Interviewer: The target is the bacterial ribonuclease VapC: MKLKLLADSSVWIEHLRKADDELSRALGAKQIYVHQAVIGELACGTLARRAEVLTRLMHLSELPDATFGELLALIDRRKLWGRGLSWVDVQLLGAALLAGAKVWTHDRPLRRVAQELGVDYEGPD

The starting minibinder is: NNELSESEEIFLAALKGLLNGEVSSEELKEAITSFFGVSLEPFFDIFGDVALDIIVRMGAKTLKDNGVDVDKDVLKEKLKAMGITPEAN

Folding the sequences together gives this model.
């Protein structure tokens, strides 16, 4: 099974701020994807070479996505409320579960839930 | 898009086989597992009753994107008959 990685804003911001050999390697292997909600978060920030960066991110966003109702069911059944997750985080978890992808993040609350759901990526420290 | 991944091709073939009565329960479960990347048991544990509806939605979309239009209720009943249910996984 081919590894698919869904990187959140924390991983993308680090990569965009300085060269990240690990993410660059995964990009070359066509393992990296980004959720549209994460693209939106990044678009609200300051981006060097904004048009080029956003165009490239849009090409990485072609994965199945969970519906709003499916995400609400996920939150309810797995009791994800009150755990420091944003709505963007929940969208990432749902997409990972539906697409057979793993969540790559530096955010500890999100990583913990991804571990509990079996969709965490244990990248280098 | 005219390209399907290997797991998408396997899923599509299993779905067509389901509609034609030409797929085993084991082949279907393996195709679903390969498509979602998660075994059915944990998938049903995570999504509960909604899990089957997710499989039906994604299966119907996969079929439609490849020229096969199917009633979601019919697909759901065929999946249940093959053991794609919470109690069977």
């Amino acid at each position: 099974m081919k590894l698919k990685l869904l990187a959140d804003s924390s991983v993308w911001i680090e990569h965009l701020r300085k060269a990240d050999d690990e993410l660059s390697r995964a990009l070359g292997a066509k393992q990296i994807y980004v959720h549209q909600a994460v693209i939106g978060e990044l678009a609200c920030g300051t981006l060097a070479r904004r048009a080029e960066v956003l165009t490239r991110l849009m090409h990485l966003s072609e994965l199945p996505d969970a519906t709003f109702g499916e995400l609400l069911a996920l939150i309810d059944r797995r009791k994800l409320w009150g755990r420091g997750l944003s709505w963007v985080d929940v969208q990432l978890l749902g997409a990972a579960l539906l697409a057979g992808a793993k969540v790559w993040t530096h955010d500890r609350p999100l990583r913990r839930v991804a571990q509990e759901l079996g969709v965490d990526y244990e990248g280098p420290d | 898009n005219n390209e399907l991944s290997e797991s998408e091709e396997i899923f599509l073939a299993a779905l067509k086989g389901l509609l034609n009565g030409e797929v085993s329960s084991e082949e279907l479960k393996e195709a679903i597992t390969s498509f979602f990347g998660v075994s059915l048991e944990p998938f049903f544990d995570i999504f509960g009753d909604v899990a089957l509806d997710i499989i039906v939605r994604m299966g119907a979309k996969t079929l439609k994107d490849n020229g096969v239009d199917v009633d979601k209720d019919v697909l759901k009943e065929k999946l249940k008959a093959m053991g794609i249910t919470p109690e069977a996984n």

Designer: Every structure here is modeled, and every effect on binding is a prediction drawn from those models, not a measurement.

Interviewer: What happens with G48D and I54N together?

Designer: This mutant is predicted to bind much more weakly than the reference, our running best. Binder G48, in a loop, only grazes target R77, while I54, in helix 4, rests against target E70 and L98. The mutant has no reliable pose, and either mutation could be responsible.

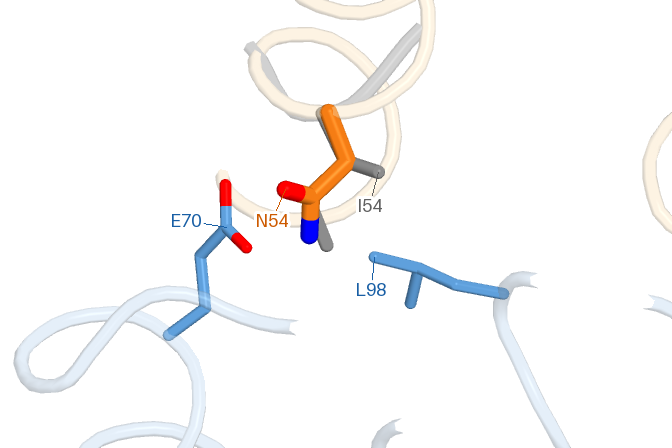
I54N overlaid on the reference pose near E70 and L98, with the old side chain gray, the new one orange and target residues blue. Here and below, any dashes link polar atoms that lie close in one sampled model; a bond that most other predictions lack is treated as absent in the text.

Interviewer: And F47K?

Designer: It is expected to hurt. Binder F47, in helix 3, lies against target L74, L97 and L98. Lysine's placement is uncertain, but a charge is probably a poor substitute for an aromatic ring among leucines.

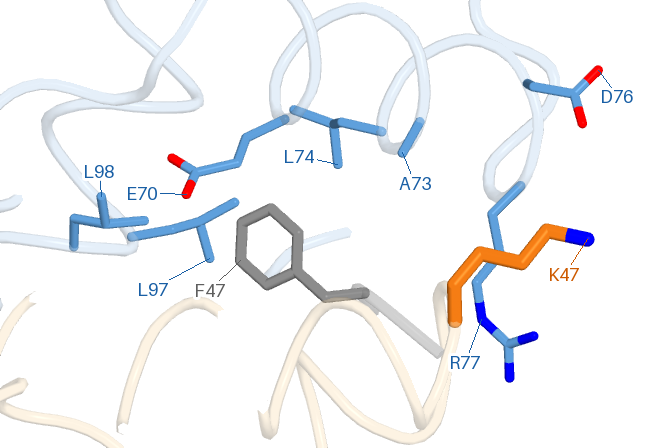
F47K overlaid on the reference pose, near target L74, L97 and L98.

Interviewer: What about R57Q?

Designer: That is expected to be a far weaker binder. From helix 4, binder R57 forms a salt bridge with target E70, hydrogen-bonds to the backbone of D65 and leans on T67. The mutant yields no trustworthy pose. Shorter, neutral glutamine presumably cannot match arginine's reach or charge.

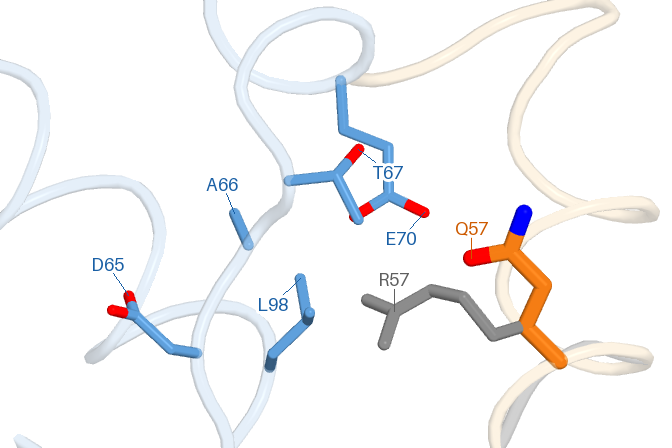
R57Q overlaid on the reference pose, near target D65, T67 and E70.

Interviewer: How do F36E and R57D fare together?

Designer: They are expected to hurt badly. Binder F36, in helix 2, touches target L98 and shares a backbone hydrogen bond with G100. No dependable pose emerges. Glutamate would bring charge to a leucine, and aspartate at 57 could repel target E70, but their effects can't be separated.

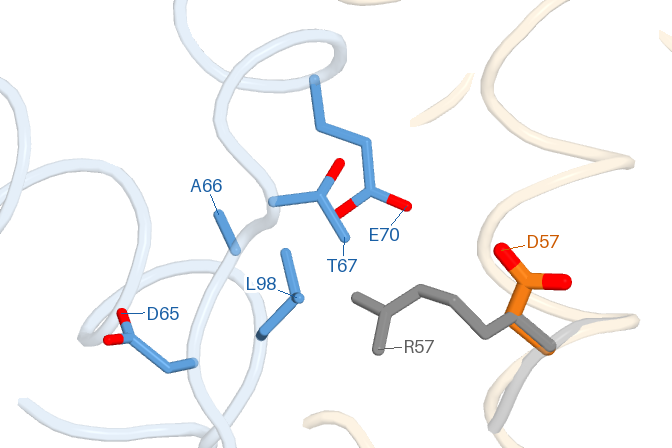
R57D overlaid on the reference pose, near target D65, T67 and E70.

Interviewer: And G37A with F47H?

Designer: The prediction is much weaker binding, with the pose unresolved. Binder G37, in a loop, just brushes target M1 and G100. Alanine could restrict that loop, while histidine offers the target's leucines a smaller, more polar ring than F47. Either might matter.

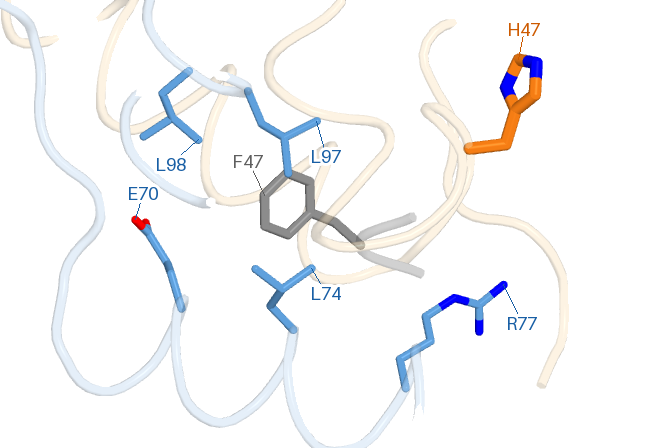
F47H overlaid on the reference pose, near target L74, L97 and L98.

Interviewer: What does I54N do alone?

Designer: It is expected to hurt severely, again leaving no reliable pose. So it suffices for a large loss without G48D. I infer that a polar amide is unwelcome where isoleucine meets target E70 and L98.

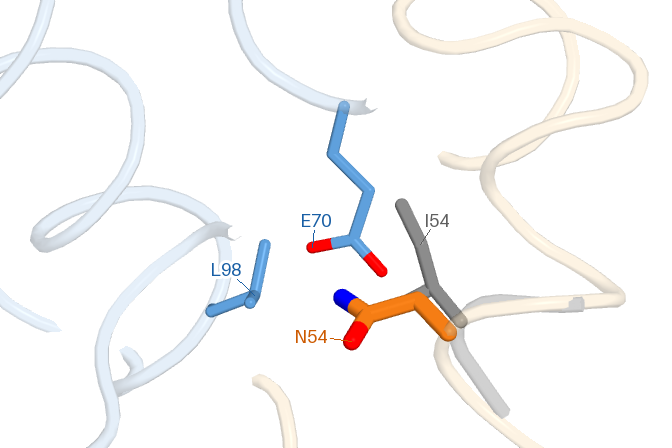
I54N alone, overlaid on the reference pose near target E70 and L98.

Interviewer: What about A88L?

Designer: Predicted binding is about the same. Neither residue makes lasting target contact from this loop at the binder's end, so the reference stays.

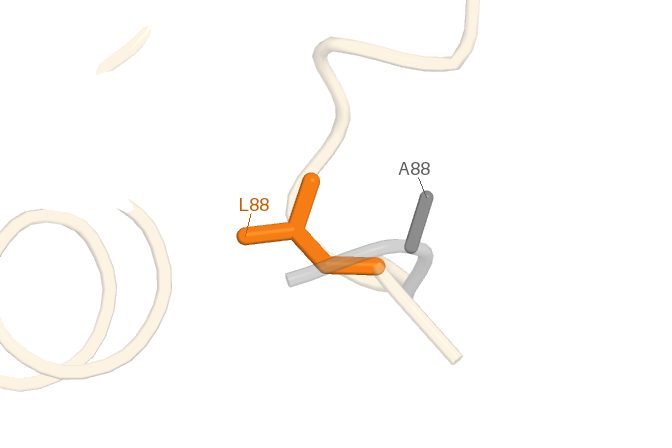
A88L, with no target residue near enough to draw.

Interviewer: And F36S with G48Y?

Designer: This is expected to be a much weaker binder, with no settled pose. Serine gives up the ring that meets target L98, and tyrosine adds bulk to the binder loop near target R77. Neither is tested alone.

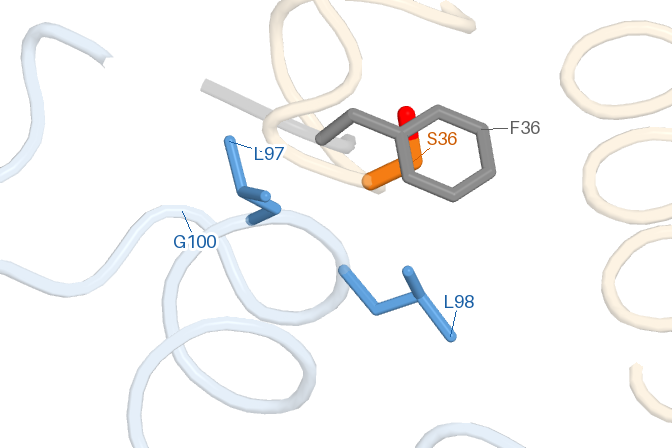
F36S overlaid on the reference pose, near target L97, L98 and G100.

Interviewer: How about F47W with I54F?

Designer: The mutant is predicted to bind more weakly, and its pose is doubtful. Both binder positions stay hydrophobic but grow. They share target L98 as a neighbor, so crowding is plausible, though I can't assign it to either.

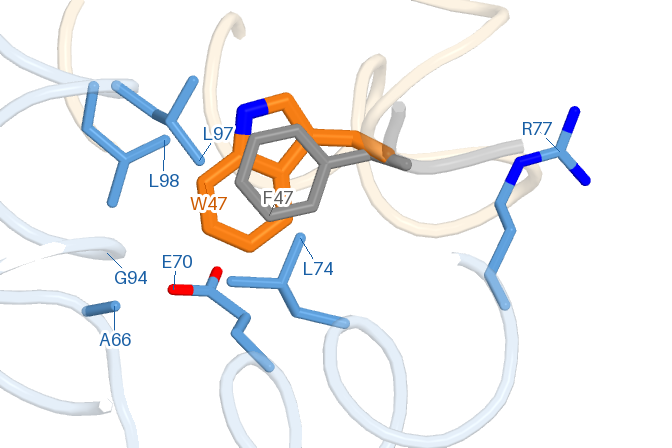
F47W, with target residues including L74, L97 and L98.

Interviewer: And F35N with I46L?

Designer: They are expected to make little difference. Binder F35, in helix 2, only skims target L98 and A99, and asparagine still skims A99. In helix 3, I46 contacts target L97 and L117, whereas leucine contacts R78 and L97. Binder M58 also picks up target L98. The exchanges may balance out, and neither mutation is kept.

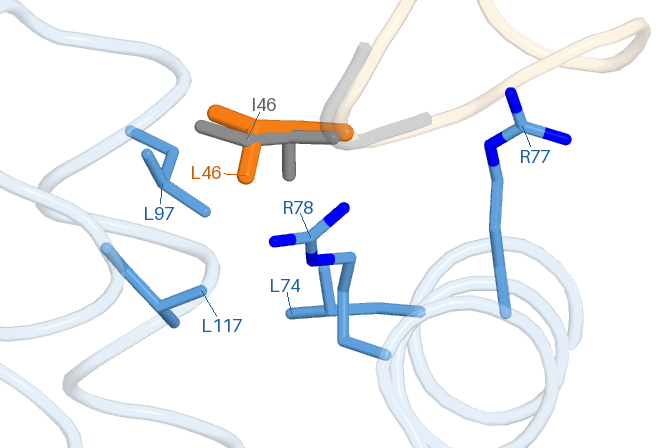
I46L, with target residues including R78, L97 and L117.

Interviewer: What comes of V38I with P42E?

Designer: This mutant is predicted to bind more tightly and becomes the reference. Binder loop position 38 only grazes target L97 with either residue, and position 42 has no persistent contact before or after. Those contacts don't explain the gain. Replacing proline might steady helix 3, but that is conjecture.

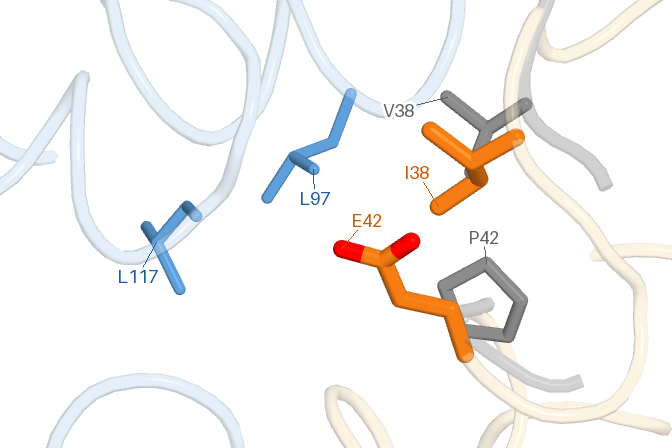
V38I and P42E, with target L97 and L117.

Interviewer: And D45W?

Designer: It is expected to hurt. In the new reference, binder D45, in helix 3, forms salt bridges with target R77 and R78. Tryptophan keeps the backbone hydrogen bond to R77 and lies against both arginines, but that apparently doesn't make up for the lost charge pairing.

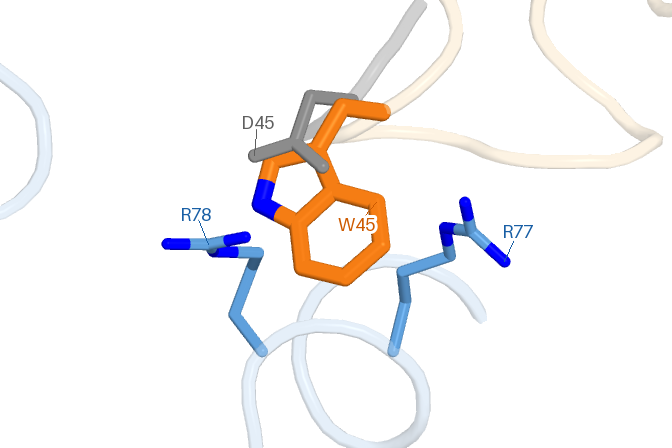
D45W, with target R77 and R78.

Interviewer: What about I46A?

Designer: That is expected to be a weaker binder. Binder I46 now reaches target R78, L97 and L117, while alanine retains only L97. Binder D45 also loses its salt bridge to R77. Binder F44 gains a backbone hydrogen bond to R77 and F47 gains contact with target E70, but these seem not to offset the missing bulk.

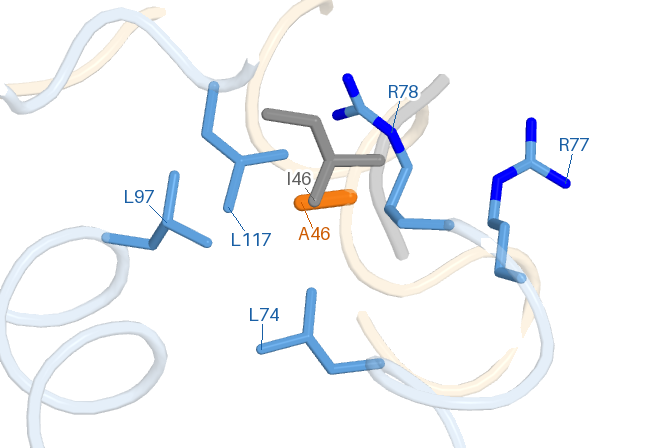
I46A, with target residues including R78, L97 and L117.

Interviewer: And I46W with F47V?

Designer: Predicted binding is far weaker, with no credible pose. Tryptophan may overfill the space by target L97 and L117, while valine may leave a gap by L74 and L98. Being hydrophobic doesn't appear to be enough for this pair.

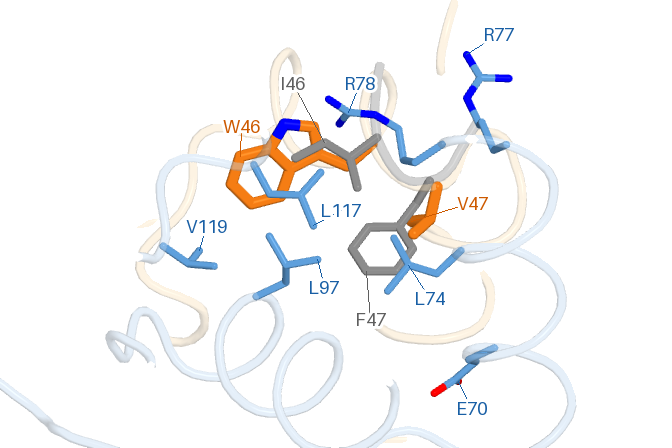
I46W and F47V, with target residues including L74, L97, L98 and L117.

Interviewer: How do S5T, E8D and I54A fare?

Designer: Together they are expected to help, and all three enter the reference. Binder loop residue S5 hardly reaches target K4, whereas threonine rests against K2 and K4. In helix 1, aspartate preserves E8's salt bridge to K4. A54 keeps target E70 but gives up L98.

Nearby contacts shift too. Binder F43 gains target L98, while F47 and V50 gain E70 and lose L74 and A73, respectively. Binder D45 loses its salt bridge to R77. No single mutation can take the credit, but position 54 evidently can be small here, which suggests asparagine's problem is polarity.

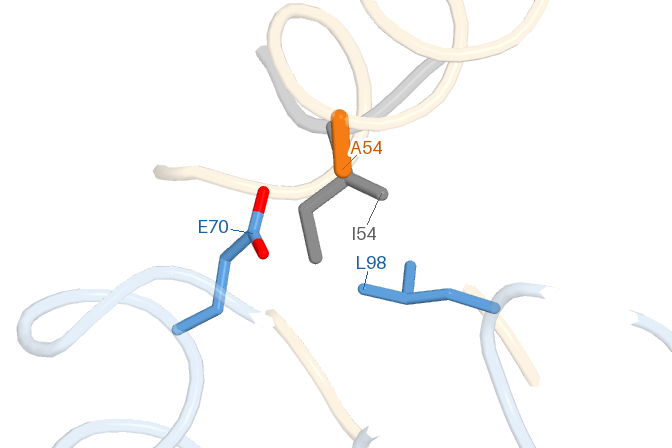
I54A, with target E70 and L98.

Interviewer: And L4M?

Designer: It is predicted to bind more tightly and is kept. Neither residue at this binder loop position holds a steady target contact. However, binder N2 now rests against target K30 and hydrogen-bonds to the backbones of K30 and I32. The benefit may be indirect, through repositioning of the binder's N-terminus.

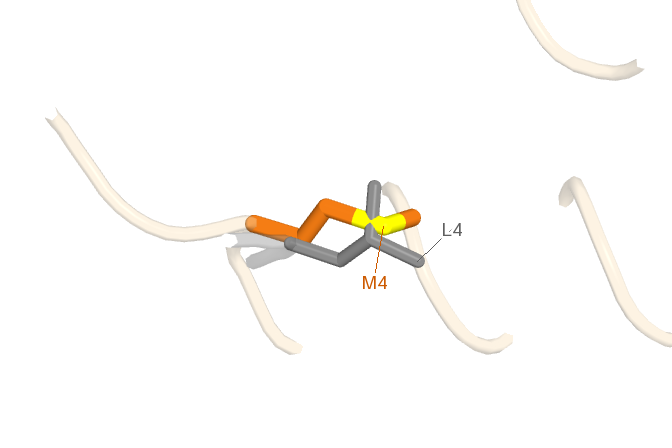
L4M, with no target residue near enough to draw.

Interviewer: Which design is best overall?

Designer: That last mutant, carrying L4M, S5T, E8D, V38I, P42E and I54A. Its modeled interface is confident, and it is predicted to bind far more tightly than the start.

Its sequence is: NNEMTESDEIFLAALKGLLNGEVSSEELKEAITSFFGISLEEFFDIFGDVALDAIVRMGAKTLKDNGVDVDKDVLKEKLKAMGITPEAN

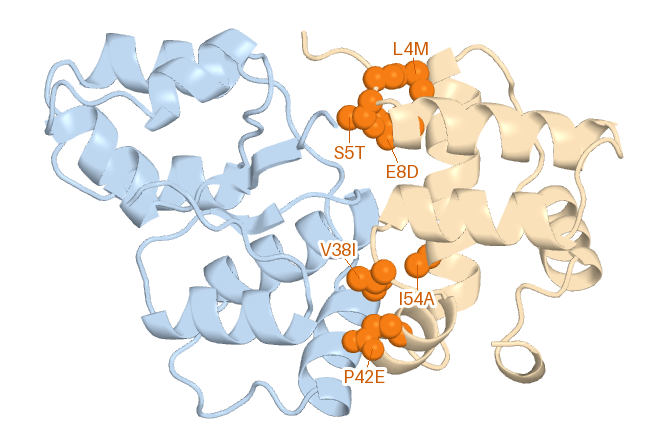
The final complex, with the target pale blue, the binder pale orange and side chains that differ from the start as orange spheres.

Interviewer: What does this target want from a binder?

Designer: The predictions favor well-fitted hydrophobic side chains around target L97 and L98. Binder F47 meets both, F36, F43 and M58 meet L98, and a medium-sized aliphatic residue at 46 covers L97. Position 54 can be small and nonpolar.

Around that patch, they favor complementary charges: binder R57 for target E70, D8 for K4, and D45 for R78, which E42 also pairs with in the final model. At the N-terminus, binder N2 hydrogen-bonds to the target's backbone and T5 rests against its lysines.

They argue against lysine at 47, asparagine at 54, alanine at 46, and giving up the charge at 45 or 57. Polar replacements at 36 and large aromatics at 46, 47 or 54 also look risky, though that evidence comes only from combined mutations.